# Side-chain replacements in a minibinder for a DUF29 protein

The surface covered on this DUF29 domain-containing protein is mostly helical, with a hydrophobic patch beside a cluster of lysine and arginine side chains. A 65-residue minibinder lays its first helix across both, while the following loop and second helix meet the edge.

Target sequence: MTSTDRNADWVEWCRAQAAMLRRLSVAACPAGFDPQALAQEIEDGATVKVDQAAGWMFRALLALVKLAAYDDRGQLQRLDFAQSQLALVWRSGFRRHLNLDDIWQQVREAAGQLRPTAIELPRSCPVLMEDMAPGDEVAFDVRTMEAKLLRAGLNRRSG

Starting binder: MSQRVANWHLVFFMDELADMRRSGLYSREETEELLARFRDFVRSAARELGNPEAARVYREYFGNQ

This is the structural model for those sequences.
């Protein structure tokens, strides 16, 4: 009935399953079956996977900054690794549950803690979700992402 | 700062240290500043956040400082 929701938006599918489990009558359940606890486990698992994806995007965007700012071609290996790891955790519809601009703010904070005067980064994320996960599949368009960052963030660098 | 965000920043810092060792793009002053900021961040995350990864990293890199 809603099985195509899993293929369209895995997080929403998880939430729907959890909601259905919470509506079960405990009296009708076998002994030892705990639908409330299972519902919570399902929701927590979805949250963990989304958080893992956000972490890989954070790491990828930091590598992109170094690639663009310092022309450090060794960052391409880091970007490739982050792409592979992001693809392993990626589920259908994740783009709706990831806020790329929020992740970018963490990138800015991390860079500021370590190199407060070295690079001025743009206030808004210079890349789009489509540059990282076109059509809901992970595929980094590194050339486009680097070009966008150079045009947006590094035009005003004073170092 | 949550433990998850602190872990993200730790990974970034470890990447910065690896870049410093590999690339030769860092001046002496940048190297010294990076190491000082790394120590301060890791110590703060270990002591103030109770972050177990930061505690391990602090012992490994700065254990007698």
């Amino acid at each position: 009935m809603t099985s195509t929701d899993r293929n369209a938006d895995w997080v929403e599918w998880c939430r729907a399953q959890a909601a259905m489990l919470r509506r079960l009558s405990v009296a009708a359940c076998p002994a030892g079956f705990d639908p409330q606890a299972l519902a919570q486990e399902i929701e927590d698992g979805a949250t963990v996977k989304v958080d893992q994806a956000a972490g890989w995007m954070f790491r990828a965007l930091l590598a992109l900054v170094k690639l663009a700012a310092y022309d450090d071609r060794g960052q391409l290996q880091r970007l490739d690794f982050a792409q592979s790891q992001l693809a392993l955790v990626w589920r259908s519809g994740f783009r709706r549950h990831l806020n790329l601009d929020d992740i970018w703010q963490q990138v800015r904070e991390a860079a500021g803690q370590l190199r407060p005067t070295a690079i001025e980064l743009p206030r808004s994320c210079p890349v789009l979700m489509e540059d990282m996960a076109p059509g809901d599949e992970v595929a980094f368009d590194v050339r486009t992402m680097e070009a966008k960052l150079l045009r947006a963030g590094l035009n005003r660098r004073s170092g | 700062m949550s433990q998850r965000v602190a872990n993200w920043h730790l990974v970034f810092f470890m990447d910065e240290l690896a870049d410093m060792r590999r690339s030769g793009l860092y001046s002496r002053e940048e190297t010294e500043e990076l190491l000082a900021r790394f120590r301060d961040f890791v110590r703060s995350a270990a002591r103030e956040l109770g972050n177990p990864e930061a505690a391990r990293v602090y012992r490994e890199y700065f254990g007698n400082q």

All structures and binding effects here are computed predictions, not experimental findings. Each mutant is made from, and compared with, the parent sequence, meaning the best design so far. Replacements are always in the binder, and target residues are marked as such.

1. Q: How is binding expected to change with Glu16Asp and Leu25Lys? In the first helix, Glu16 forms a salt bridge with target Lys66 and touches target Leu114; in the loop, Leu25 rests on target Asp72. A: It is likely impaired. No reliable pose emerges, and either replacement could be responsible.

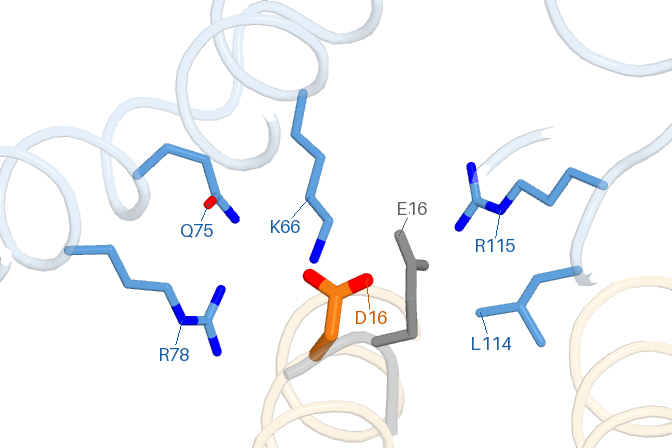
Glu16Asp overlaid on the parent pose near target Lys66 and Leu114, with the old side chain gray, the new one orange and target residues blue. These views use one predicted model apiece and draw its polar contacts as dashes; a bond that most other predictions lack is treated as absent in the text.

2. Q: Is Glu16Ala with Ala18Gly a gain, a loss or neutral? Glu16 pairs with target Lys66, while Ala18, in the same helix, grazes target Arg78. A: A large predicted loss. The pose is uncertain, but alanine cannot form a salt bridge, and glycine may loosen the helix.

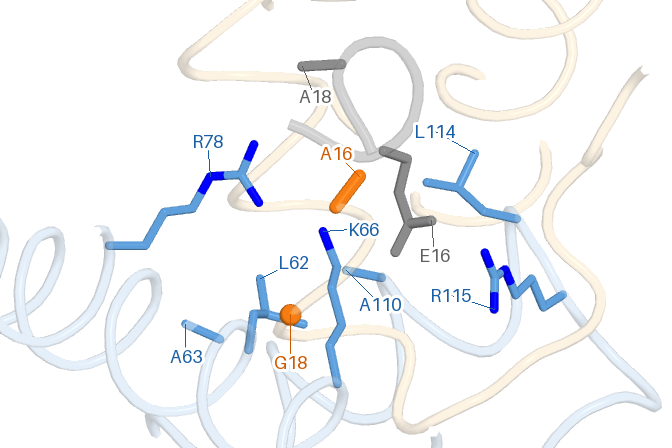
Glu16Ala and Ala18Gly on the parent pose, near target Lys66, Arg78 and Leu114.

3. Q: Would Asp19Gln help or hurt? First-helix Asp19 forms salt bridges with target Lys66 and Arg78 and hydrogen-bonds to target Gln75, but sits near the target's negative Asp72. A: Neither, really, in the prediction. Gln19 hydrogen-bonds to target Lys66, while some other contacts disappear, including binder Arg22's bridge to target Asp72. Reduced repulsion may offset the lost attractions. The parent sequence stays.

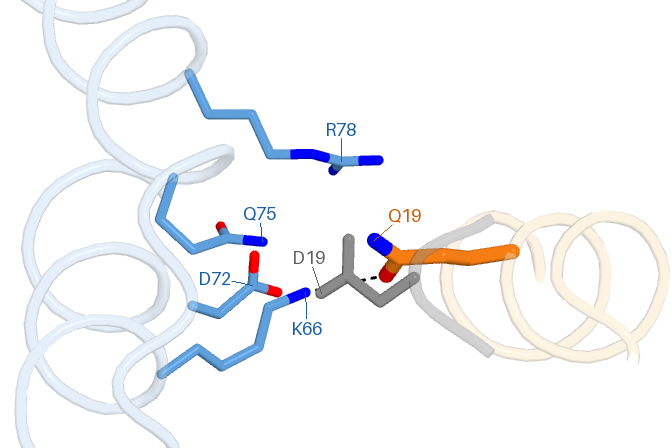
Asp19Gln among target Lys66, Asp72, Gln75 and Arg78.

4. Q: What is the expected effect of His9Lys? First-helix His9 lies against target Phe58, Glu109 and Ala110. A: Binding is likely impaired, with no dependable pose. A flat ring may fit here better than a flexible, charged chain.

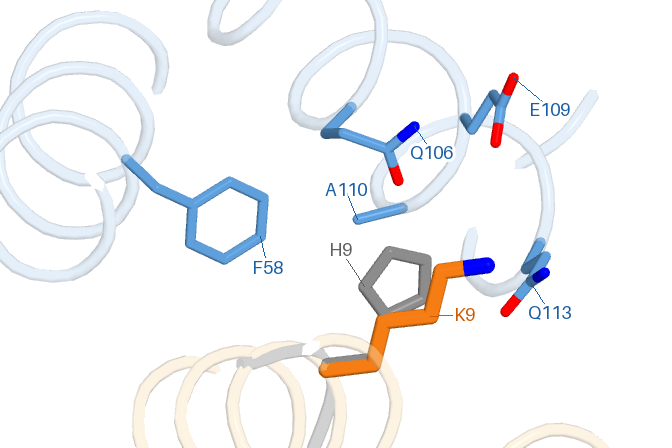
His9Lys on the parent pose, near target Phe58, Glu109 and Ala110.

5. Q: Gain, loss or neutral for Glu16Asp with Asp19Tyr? Both original acids pair with target Lys66, and Asp19 also with target Arg78. A: A predicted loss. The binder cannot be placed reliably, but shortening one acid and removing the other plausibly weakens this charge pairing.

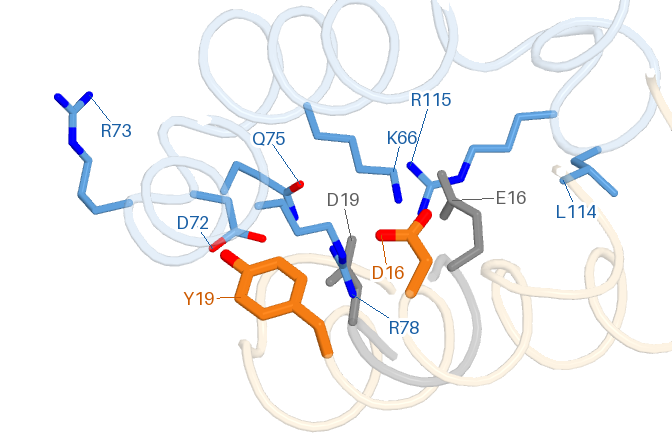
Asp19Tyr and Glu16Asp on the parent pose, near target Lys66, Gln75 and Arg78.

6. Q: Would Glu16Tyr with Phe41Tyr help or hurt? Glu16 contacts target Lys66 and Leu114; second-helix Phe41 only brushes target Gln113. A: They are predicted to hurt badly. Tyrosine may be too large for position 16, though the uncertain pose and second replacement leave the cause open.

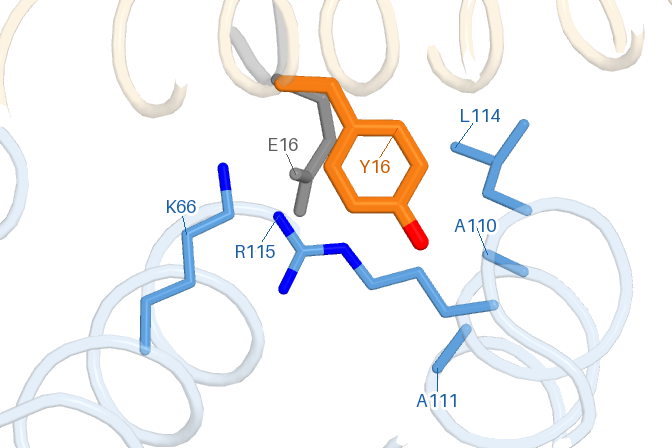
Glu16Tyr on the parent pose, near target Lys66 and Leu114.

7. Q: What is expected of Glu16Asp alone, which shortens the acid paired with target Lys66? A: Binding is likely impaired. There is no trustworthy pose, but since the charge is unchanged, reach probably matters. This replacement could account for the losses in mutants 1 and 5.

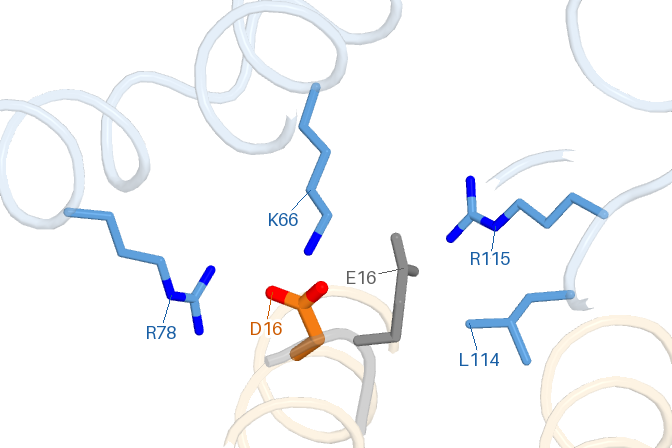
Glu16Asp on the parent pose, near target Lys66, Arg78 and Leu114.

8. Q: Is Phe41His, at the second helix's faint contact with target Gln113, a gain, a loss or neutral? A: A predicted loss, with no clear pose. So marginal a contact does not explain the result.

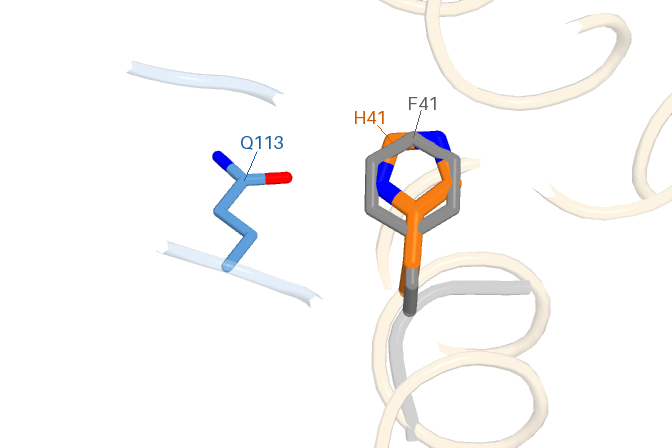
Phe41His on the parent pose, beside target Gln113.

9. Q: Would Glu16Ile, replacing the acid that meets target Lys66 and Leu114, help or hurt? A: It is predicted to hurt greatly. The pose is unresolved, but isoleucine offers the lysine no polar partner, so hydrophobicity alone seems insufficient.

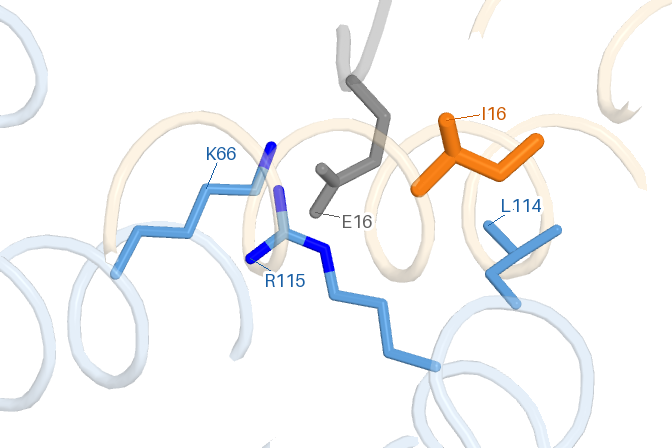
Glu16Ile on the parent pose, near target Lys66, Leu114 and Arg115.

10. Q: How is binding expected to respond to Glu16His, at that same contact with target Lys66 and Leu114? A: It is likely much improved. His16 hydrogen-bonds to the lysine and packs against both residues. Binder Phe12 gains contact with target Gln113, while binder Phe13 leaves target Leu114. The compact ring apparently combines polar bonding with a snug fit, making a negative charge unnecessary. This mutant becomes the parent sequence.

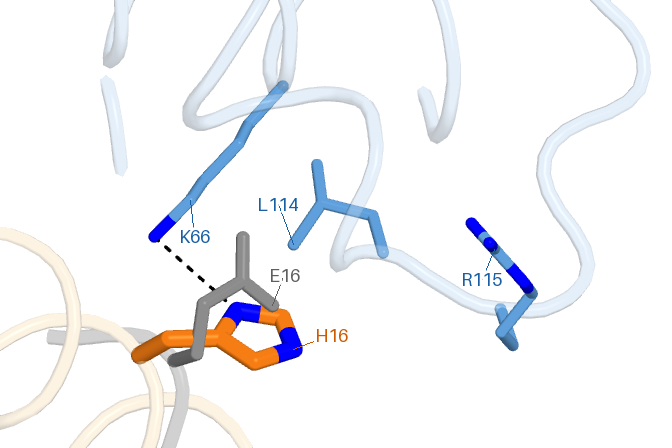
Glu16His with target Lys66, Leu114 and Arg115.

11. Q: Gain, loss or neutral for Asp19Glu, which lengthens the acid held by target Lys66, Gln75 and Arg78? A: A large predicted loss, without a reliable pose. The extra methylene may push the charge away from its partners or toward target Asp72. Similarly sized glutamine is tolerated in mutant 3, but it is uncharged and has a different parent sequence.

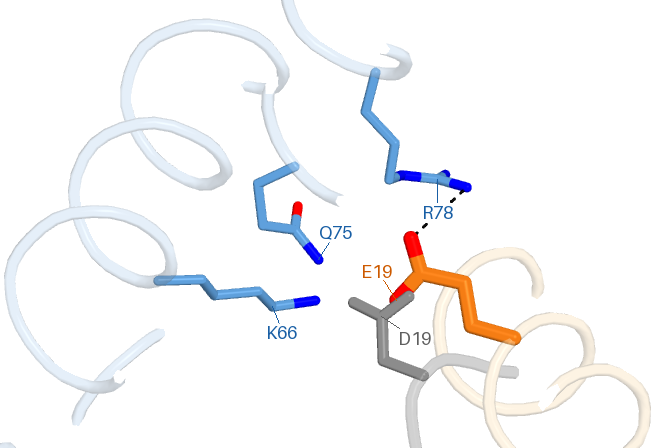
Asp19Glu near target Lys66, Gln75 and Arg78.

12. Q: Would Val11Ile with Asp15Thr help or hurt? In the first helix, Val11 touches target Arg59, and Asp15 forms salt bridges with target Arg59 and Arg78. A: They are predicted to hurt severely. Ile11 keeps its contact and Thr15 still touches target Arg78, but both bridges vanish. That is the likeliest cause, despite a new bridge from binder Glu30 to target Arg115, although neither replacement is tested alone.

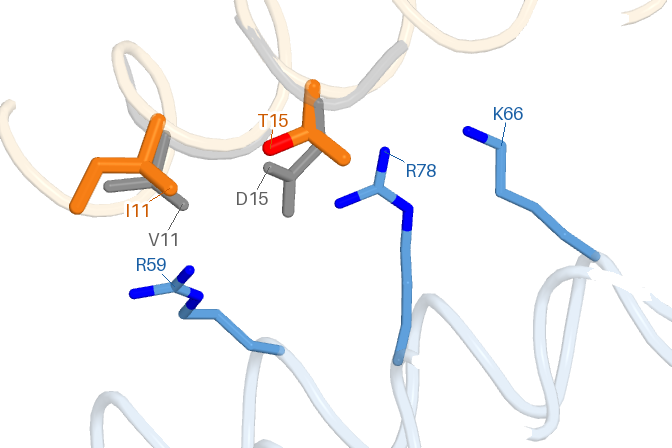
Asp15Thr and Val11Ile with target Arg59, Lys66 and Arg78.

13. Q: What is the expected effect of Arg4Lys with Leu34Phe? First-helix Arg4 forms a salt bridge with target Asp51; second-helix Leu34 just reaches target Gln113. A: Binding is likely much improved. Lys4 keeps the bridge, and Phe34 remains peripheral. Elsewhere, binder Phe13 meets target Gln113, and binder Leu25 gains contact with target Asp72 and a backbone hydrogen bond with target Arg115. The binder may settle slightly differently, but neither replacement can take sole credit. Both enter the parent sequence.

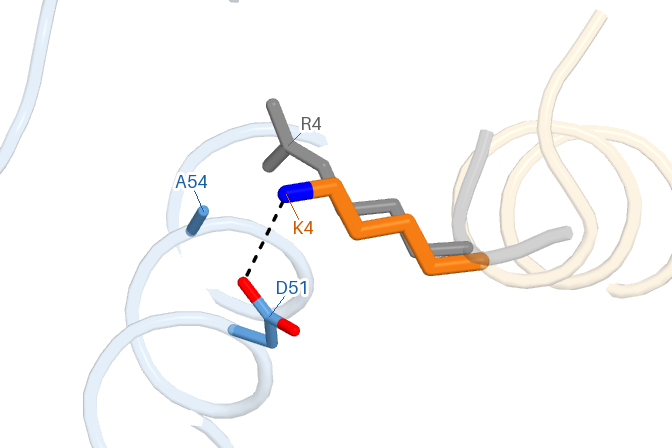
Arg4Lys beside target Asp51 and Ala54.

14. Q: Is Asp15Ser with Phe34Leu a gain, a loss or neutral? Asp15 bridges target Arg59 and Arg78, and Phe34 skims target Gln113. A: A large predicted loss, with the pose in doubt. Removing the charge at 15 is a plausible cause, but the return to leucine may contribute.

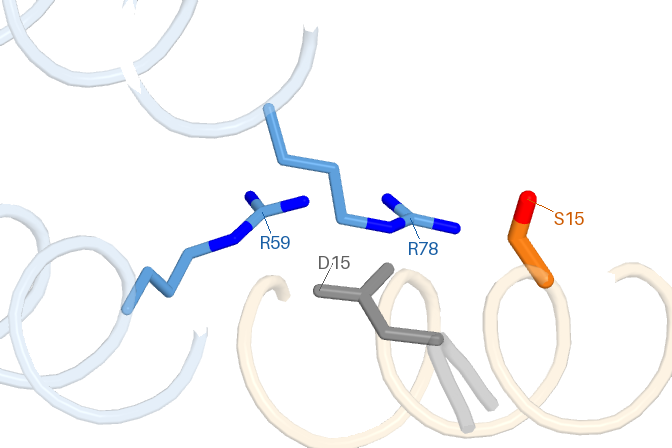
Asp15Ser on the parent pose, near target Arg59 and Arg78.

15. Q: Would Asp15Glu, lengthening the acid between target Arg59 and Arg78, help or hurt? A: Neither, really, as modelled. Glu15 keeps both salt bridges, suggesting that charge matters more than length here. The parent sequence retains Asp15.

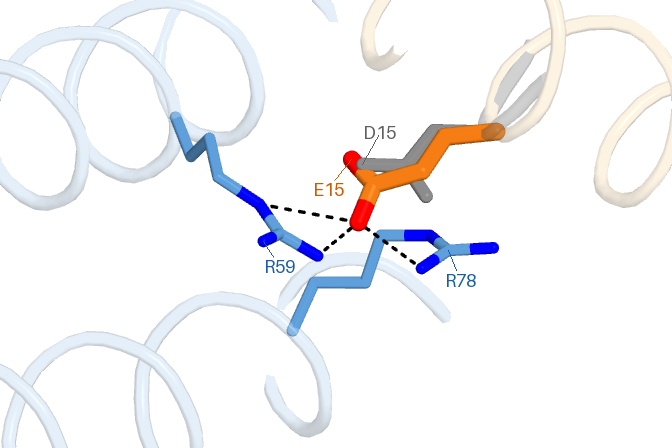
Asp15Glu with target Arg59 and Arg78.

16. Q: What is expected of Trp8Leu with Asp19Gln? First-helix Trp8 covers target Ala54, Gly55, Phe58 and Gln106; Asp19 pairs with target Lys66 and Arg78. A: Binding is likely much impaired. Leu8 reaches only target Phe58, and Gln19 hydrogen-bonds to target Lys66 and Gln75 without salt bridges. Mutant 3 points toward the missing tryptophan as the cause, though Asp19Gln could cost more in this parent sequence.

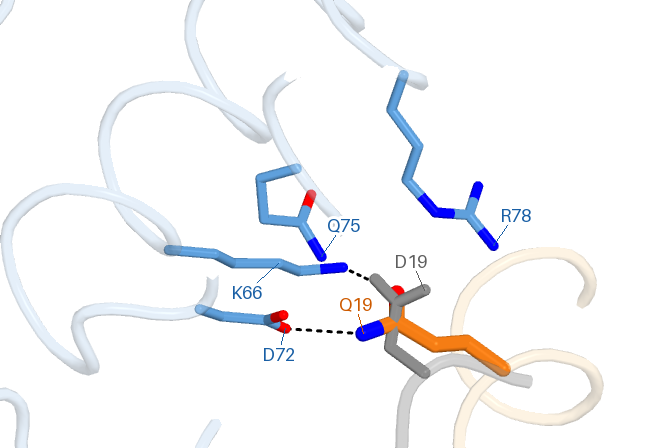
Asp19Gln near target Lys66, Asp72, Gln75 and Arg78.

The best design is mutant 13, carrying Arg4Lys, Glu16His and Leu34Phe. It has a confidently modelled interface and is predicted to bind far better than the start.

Final binder: MSQKVANWHLVFFMDHLADMRRSGLYSREETEEFLARFRDFVRSAARELGNPEAARVYREYFGNQ

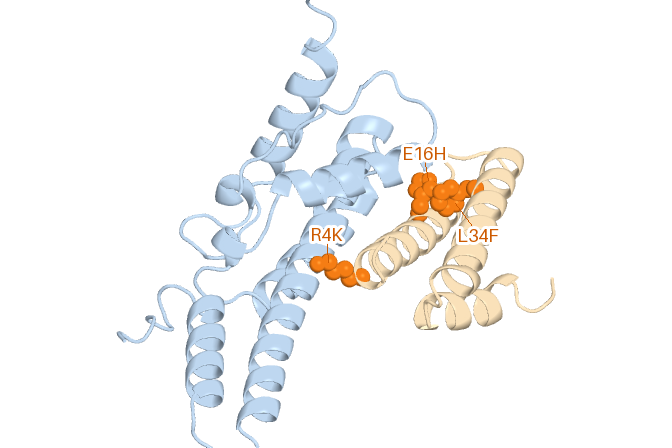
The final complex, with the target pale blue, the binder pale orange and side chains that differ from the start as orange spheres.

The predictions favor a first helix that offers rings to the hydrophobic patch and acids to the basic cluster. Binder Trp8 and Phe12 cover the area around target Phe58, with binder His9 alongside, although Phe12 is never varied. Position 16 does best with histidine, a compact polar ring against target Lys66 and Leu114. Position 15 accepts either acid between target Arg59 and Arg78, whereas position 19 prefers aspartate to glutamate. Toward the edges, Lys4 and Phe34 are favored as a pair.

The predictions argue against aspartate or isoleucine at 16, glutamate at 19, lysine at 9 and histidine at 41. Less directly, because these come with other replacements, they also discourage alanine or tyrosine at 16, an uncharged residue at 15 and a smaller side chain at 8.